# A nanobody interface with a *Helicobacter saguini* DUF448 protein

The target is the DUF448 domain-containing protein from *Helicobacter saguini*.

Target sequence: MRTCIACRKKELQKSLIRLKIEKKIRLYNGFGRSFYLCKECLNSDNSLKSLKKIAKSNDVSEQLKEIREICQQL

Starting nanobody, numbered sequentially along the chain: QVQLVESGGGLVQAGGSLRLSCAASGFISRNSVIWWYRQAPGKEREWVAAINGGGDKTWYADSVKGRFTISRDNAKNTVYLQMNSLKPEDTAVYYCNVIERRHGYGLDYYWGQGTQVTVSA

Co-folded model of the target and the binder:
């Protein structure tokens, strides 16, 4: 069980999108510190405040659009 | 299990070209994204290009747009990175990485061992 960083709900790890910070928010790639986001928060603006704090960045909305596009390929 | 082997690295003068290959030992499904990363000495590993399992969508880091092209050959189960107009700043070990969906939204992660690219001034 892992917690969504935005809505704080606990879900199975396989039901969450695993992300990391590499200059920008990215899909986890097998290395380093990570955090989790549920699908609802990934596809809405619910996550912006939480992600702005983690990424220390104002362009999180654009970064999420890219992540959503990549996740659509999975 | 997927094993990845990078090849095609070497020494090249600035302005030159190299083509990297990432050969996969197992099937890479359409529900995947394949990335090229690089890591220069003393720096963090950074992504440079990505392609989806179907081969119809690509992404590039700003530092390589217009110079690098990612592609894949489904018949050979291989992903390529064509690197043109190389600069000394492109010197790094280049790694391929596969992110593949398993059951549900769980992901598997596979990495190759890397291939060295050295660009001399």
């Amino acid at each position: 069980m892992r917690t969504c960083i935005a809505c704080r709900k606990k879900e199975l790890q396989k039901s969450l999108i695993r992300l990391k910070i590499e200059k920008k928010i990215r899909l986890y790639n097998g290395f380093g510190r990570s955090f989790y986001l549920c699908k609802e928060c990934l596809n809405s603006d619910n996550s912006l405040k939480s992600l702005k704090k983690i990424a220390k960045s104002n362009d999180v909305s654009e970064q999420l659009k890219e992540i959503r596009e990549i996740c659509q390929q999975l | 299990q997927v094993q990845l082997v990078e090849s095609g690295g070497g020494l090249v003068q600035a302005g030159g070209s190299l083509r990297l290959s990432c050969a996969a030992s197992g099937f890479i499904s359409r529900n995947s994204v394949i990335w090229w990363y690089r890591q220069a000495p003393g720096k963090e590993r950074e992504w440079v290009a990505a392609i989806n399992g179907g081969g119809d969508k690509t992404w590039y880091a700003d530092s390589v747009k217009g110079r690098f092209t990612i592609s894949r050959d489904n018949a050979k189960n291989t992903v390529y990175l064509q690197m043109n107009s190389l600069k000394p700043e492109d010197t790094a070990v280049y790694y391929c990485n596969v992110i593949e969906r398993r059951h549900g939204y769980g992901l598997d992660y596979y990495w190759g061992q890397g291939t060295q690219v050295t660009v001399s001034a």

All structures and outcomes here are computed predictions about the binding interface, not measurements.

## Around the target's C-terminus

Design 1 makes the changes G54N/L107Y, and the modelled interface improves. In CDR2, neither Gly54 nor Asn54 keeps a steady hold on the target. In CDR3, Leu107 rests against target Leu74, while the longer Tyr107 also reaches target Leu27. Extra nonpolar contact may contribute, but this design cannot separate the two changes. Both are kept in the parent, the best design so far, on which each new design is built.

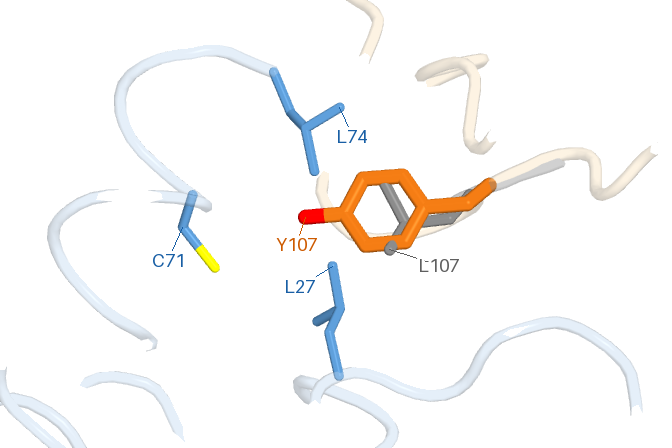
L107Y near target Leu27, Cys71 and Leu74, with the old side chain in gray, the new one in orange and target residues in blue. Only one of the repeated predictions is pictured each time, with dashes for its possible hydrogen bonds; the discussion ignores those that don't recur across predictions.

Design 2 tries W59R in CDR2 and gives a large predicted loss. Trp59 hydrogen-bonds to target Glu69 and lies against Glu69, Ile70 and Gln73. With Arg59, the complex cannot be modelled reliably. Although arginine could pair with glutamate, its flexible chain is probably a poor substitute for a broad, rigid ring on this helix. The parent stays.

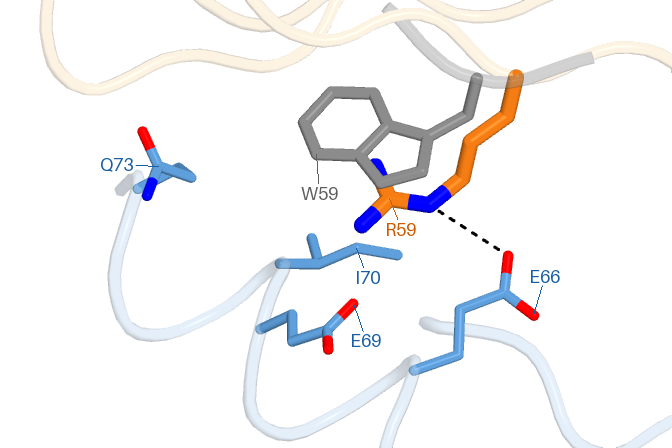
W59R beside target Glu66, Glu69, Ile70 and Gln73.

## CDR3 and the Lys14 patch

Design 3, G106L, is expected to enhance affinity. Gly106 only grazes target Lys14, whereas Leu106 sits against both Gln13 and Lys14, and the binder's neighboring Tyr105 gains contact with Lys14. The benefit could come from the added contact or simply from replacing a flexible glycine and steadying the loop. Leu106 joins the parent.

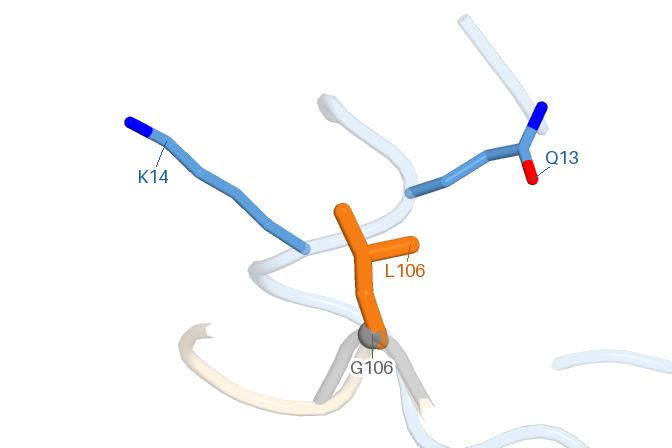
G106L next to target Gln13 and Lys14.

Design 4 combines S32T/G104K/Y105W, and the modelled interface deteriorates. Position 32 in CDR1 stays marginal. Lys104 makes more contact with target Lys14 than glycine does, but brings two positive charges together. Trp105 keeps the tyrosine's backbone hydrogen bond to Lys14 while its contacts move from that residue toward target Lys39 and Leu42. The binder's His103 and Tyr107 lose contacts too. Repulsion is a plausible cause, though it is not isolated, and the changes are dropped.

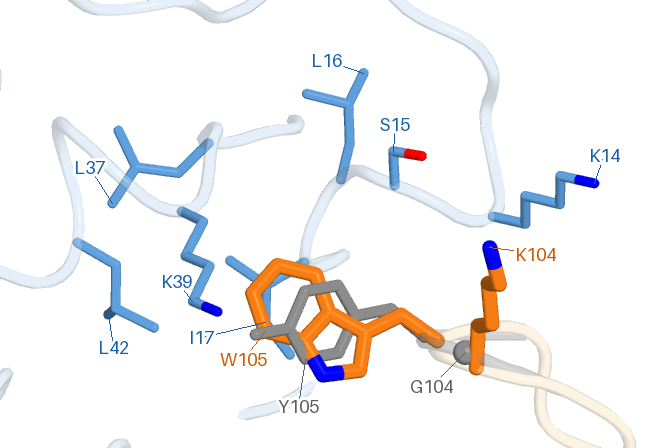
G104K and Y105W among target residues including Lys14, Leu16, Ile17, Lys39 and Leu42.

Design 5 brings N97L/I99M/Y105E, all in CDR3, for a predicted gain. Leu97 trades asparagine's hydrogen bond to the target Asn29 backbone for close contact with that residue. Met99, like isoleucine, lies against target Leu27 and Leu74. Glu105 preserves the backbone bond to Lys14 and adds a salt bridge to target Lys39, a natural match for this positive patch. Elsewhere, the binder's Val33, Trp47 and Trp59 gain contacts on the target's C-terminal helix, while Arg101 and Tyr107 lose some of theirs. The credit belongs to the set, which is carried forward.

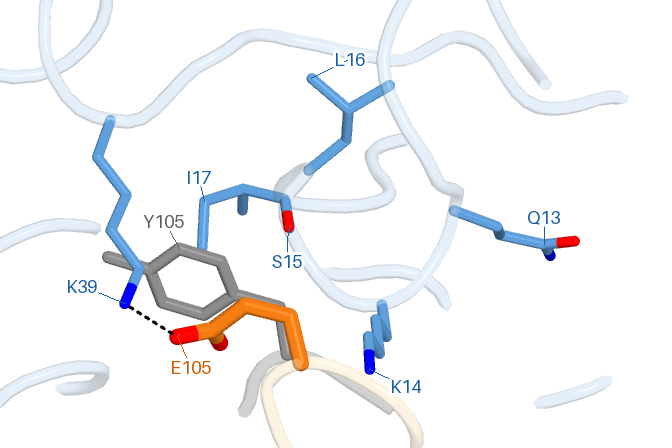
Y105E beside target residues Gln13 through Ile17 and Lys39.

Design 6 revisits those positions with L97H/M99Y/E105I and is expected to hurt substantially. His97 only brushes target Tyr28 and Asn29. Tyr99 retains methionine's partners and adds a hydrogen bond to the target Tyr28 backbone, but Ile105 loses both the Lys14 backbone bond and the Lys39 salt bridge. Binder Asp62 also loses its salt bridge to target Lys24. The new polar contacts evidently do not compensate, and the parent is retained.

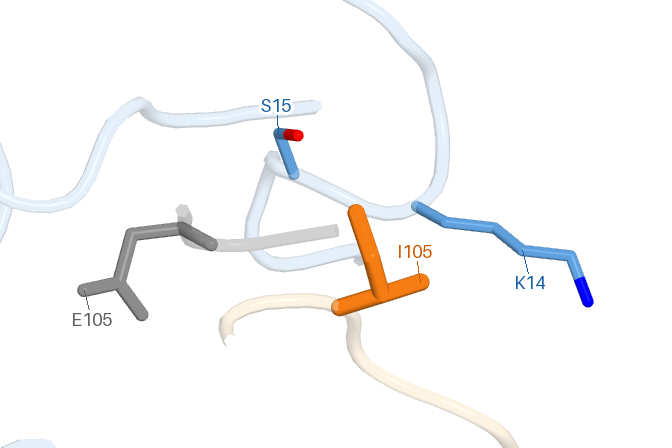
E105I near target Lys14 and Ser15, with the old binder overlaid on the new pose.

With I28T/E105L, design 7 leaves predicted affinity about the same. Position 28 in CDR1 has no lasting target contact in either form. Leu105 cannot make a salt bridge, yet it keeps the backbone bond to target Lys14 and still lies against Leu16, Ile17 and Lys39. This suggests that backbone pairing and a snug fit can suffice here without a negative charge. The parent is unchanged.

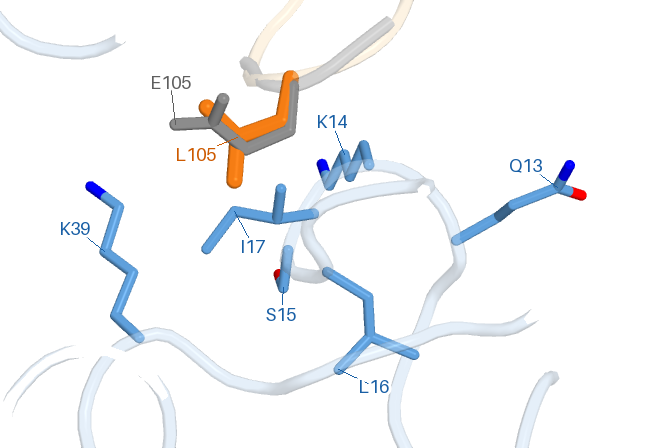
E105L beside target residues Gln13 through Ile17 and Lys39.

## CDR1 against Ile70 and Leu74

In design 8, V33A/W35I/L106G produces a large predicted loss. All three side chains shrink. Ala33 scarcely reaches target Ile70 and Leu74, which valine contacts; Ile35 keeps target Leu27 but loses Ile70; and Gly106 gives up leucine's contacts with Gln13 and Lys14. The binder shifts, and its Asn52 lets go of target Gln73. An underfilled hydrophobic center is a reasonable explanation, although the CDR3 change may contribute. None is kept.

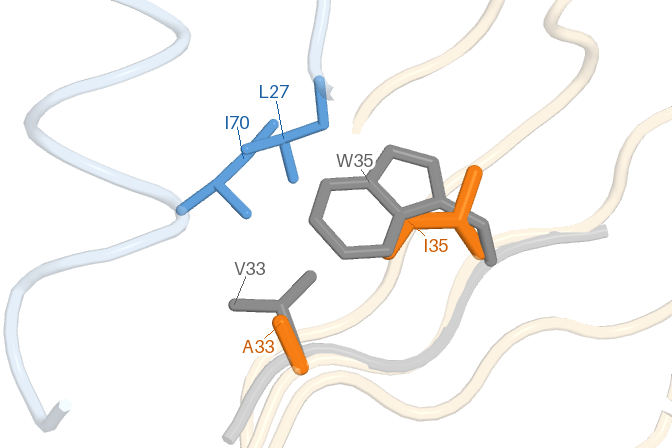
V33A and W35I near target Leu27 and Ile70, with the old binder overlaid on the new pose.

Design 9, R30G/V33L, is expected to reduce affinity. Position 30 makes no steady contact before or after. Leu33 still meets target Leu74 but, despite being larger than valine, loses Ile70. Binder Asn52 again loses its hydrogen bond to target Gln73. Valine's compact shape may fit this spot better, though the new glycine could also loosen CDR1. The parent stands.

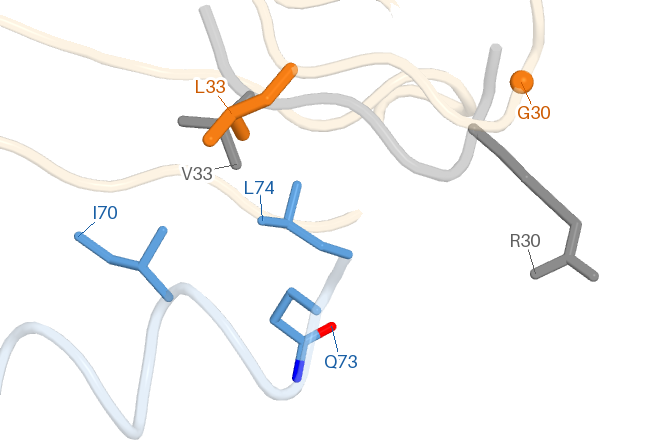
R30G and V33L, shown with target Ile70, Gln73 and Leu74.

## CDR3 positions 104 to 107

The modelled interface deteriorates in design 10, E105T/Y107P. Thr105 makes only glancing contact with target Lys14, without glutamate's backbone bond or salt bridge, and Pro107 loses tyrosine's contact with target Leu74. Threonine and isoleucine both branch at the beta carbon, and both designs carrying them at 105 lack the backbone bond. That shape may disturb the pairing, although proline's constraint on the loop is another candidate here. Both changes are discarded.

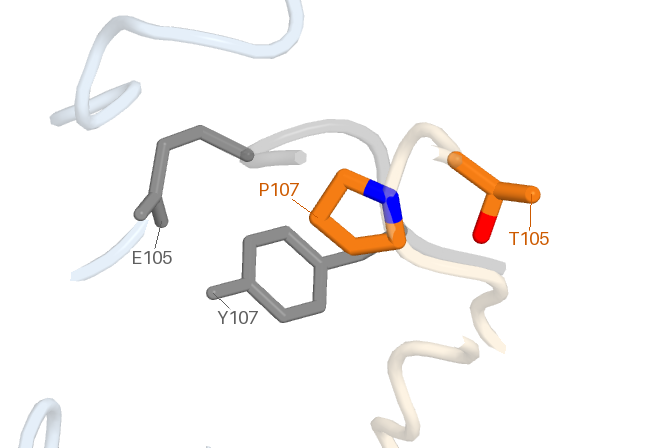
E105T and Y107P, with the old binder overlaid on the new pose and no target residue near enough to draw.

Design 11 restores the starting residue with Y107L, and the predicted effect is neutral. Both side chains rest against target Leu74; the tyrosine's contact with Leu27 has been absent since design 5. The ring therefore seems unnecessary in this parent, a caution against crediting it for design 1. Tyr107 remains.

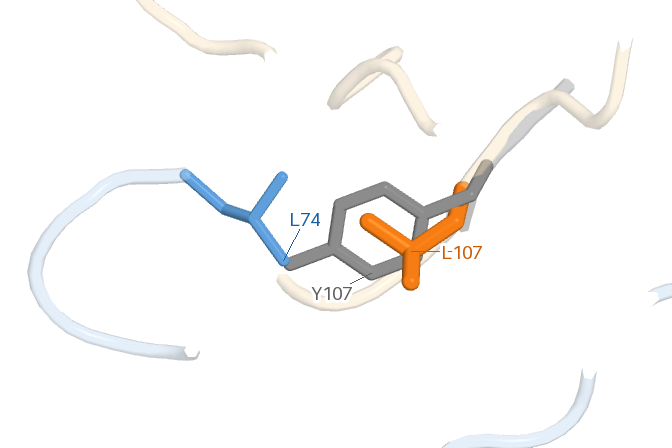
Y107L beside target Leu74.

For design 12, G104D, the modelled interface neither improves nor deteriorates appreciably. Asp104 sits against target Lys14, which glycine only skims, but no salt bridge appears. Opposite charges at a protein surface need not pay off, since water already solvates them well. The parent keeps Gly104.

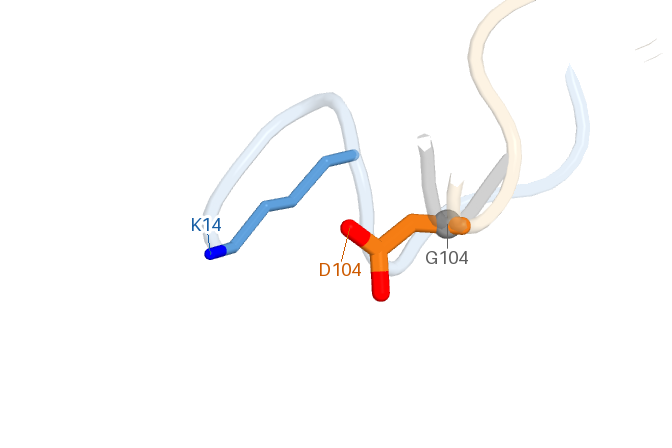
G104D beside target Lys14.

## The central face and its CDR3 edge

Design 13 introduces K57N/M99F and is expected to reduce affinity sharply. In CDR2, Asn57 hydrogen-bonds to target Gln73, which lysine simply lies against. Phe99 keeps target Leu27 but exchanges Leu74 for Tyr28 and Asn29. Meanwhile binder Trp59 loses its hydrogen bond to target Glu69, and binder Tyr37 loses contact with Asn29. A rigid ring at 99 may disturb its neighbors where methionine can adapt. That fits design 6 too, but neither design isolates it. The parent is kept.

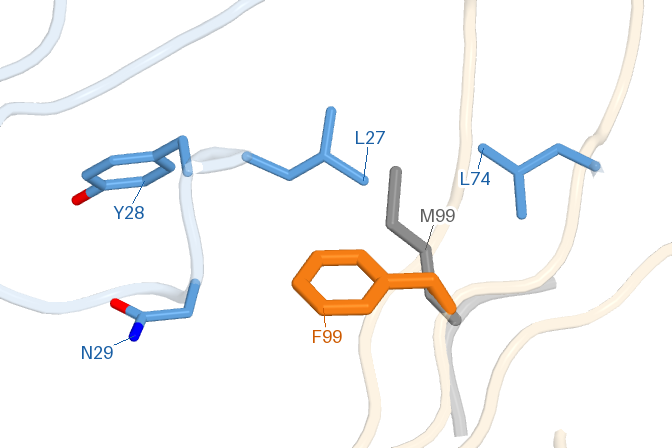
M99F among target Leu27, Tyr28, Asn29 and Leu74.

A large predicted loss follows W59F/R101Y/Y109F in design 14. No dependable pose emerges, so only the parent's contacts can be read. Phe59 lacks the ring nitrogen that lets tryptophan bond to target Glu69. Tyr101 replaces an arginine that bonds to the target Leu74 backbone, and Phe109 removes the hydroxyl from a ring lying along target Tyr28, Asn29 and Gly30. Design 2 makes position 59 a suspect, without clearing the others. All are dropped.

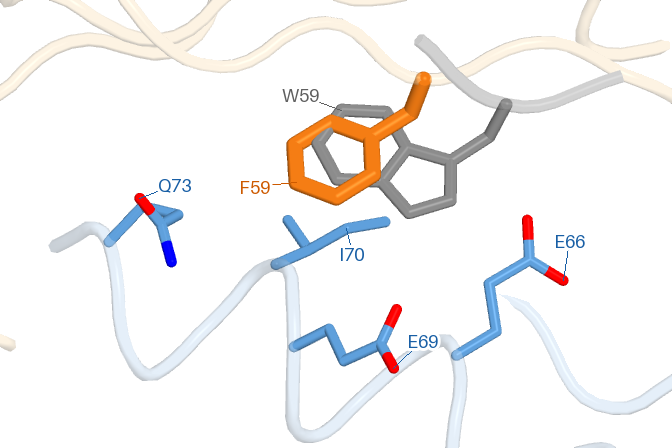
W59F beside target Glu66, Glu69, Ile70 and Gln73.

Design 15 pairs W35I/K57T, and the modelled interface deteriorates severely. Trp35 spans target Leu27 and Ile70, whereas Ile35 hardly reaches even Leu27, and Thr57 keeps little of lysine's contact with target Gln73. The binder moves, losing its contacts from Trp47 to target Arg26 and from Asp62 to target Lys24. Both designs containing W35I shift, suggesting that the large ring helps seat the binder. The parent is unchanged.

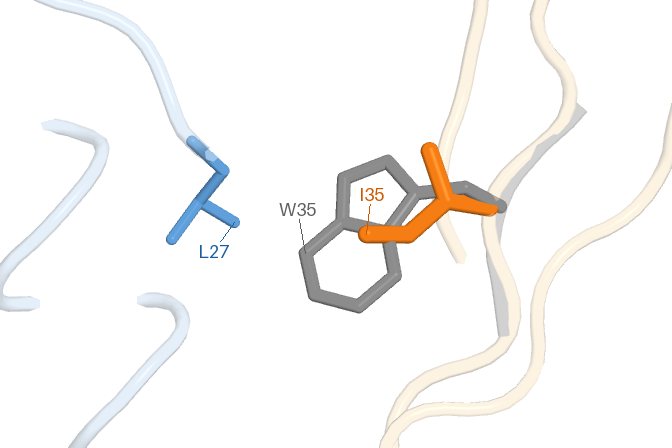
W35I near target Leu27, with the old binder overlaid on the new pose.

Design 16, L106S, is expected neither to help nor to hurt. Ser106 loses leucine's contact with target Gln13 and only brushes Lys14. Since those contacts seem dispensable here, the gain in design 3 may owe more to removing glycine than to adding a hydrophobic group. Leu106 stays.

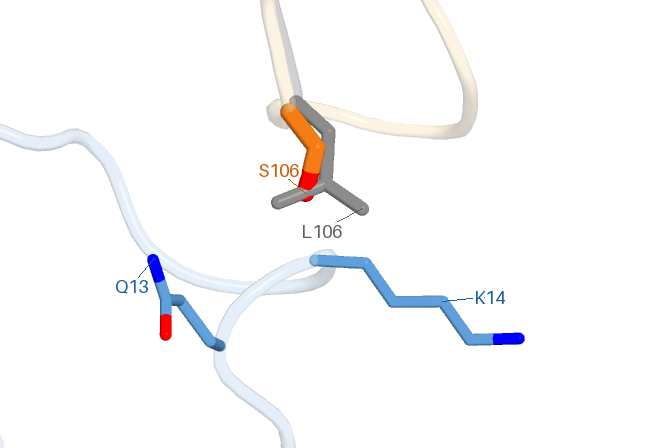
L106S next to target Gln13 and Lys14.

## The interface as a whole

The best design is design 5, carrying G54N/N97L/I99M/Y105E/G106L/L107Y. It has a confidently modelled interface and a large predicted gain over the start.

Final sequence: QVQLVESGGGLVQAGGSLRLSCAASGFISRNSVIWWYRQAPGKEREWVAAINGNGDKTWYADSVKGRFTISRDNAKNTVYLQMNSLKPEDTAVYYCLVMERRHGELYDYYWGQGTQVTVSA

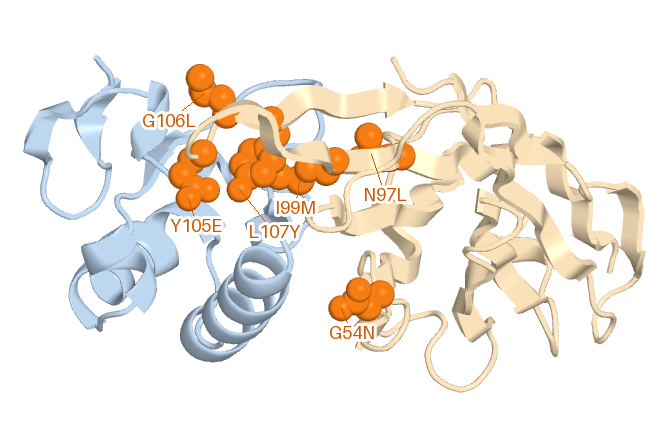
The final complex, with the target in pale blue, the binder in pale orange and side chains that differ from the start as orange spheres.

The predictions favor a well-filled hydrophobic center, with binder Val33, Trp35 and Met99 covering target Leu27, Ile70 and Leu74. Binder Trp59, the clearest single requirement, supplies a broad ring and a hydrogen bond along the target helix at Glu69, with Asn52 and Lys57 meeting target Gln73. Binder Tyr37, Leu97, Tyr109 and Trp111 surround target Asn29, while Arg101 bonds to the target Leu74 backbone and Asp62 pairs with target Lys24, though none is tested alone.

At the target's Lys14 patch, the models favor a residue at binder position 105 that preserves backbone pairing, such as glutamate or leucine, and something other than glycine at 106. Tyrosine and leucine serve about equally at 107. The clearest change to avoid is arginine at 59. On evidence from combined changes only, the predictions also disfavor shrinking Trp35, resizing Val33, aromatic rings at 99, lysine at 104, beta-branched residues at 105 and proline at 107.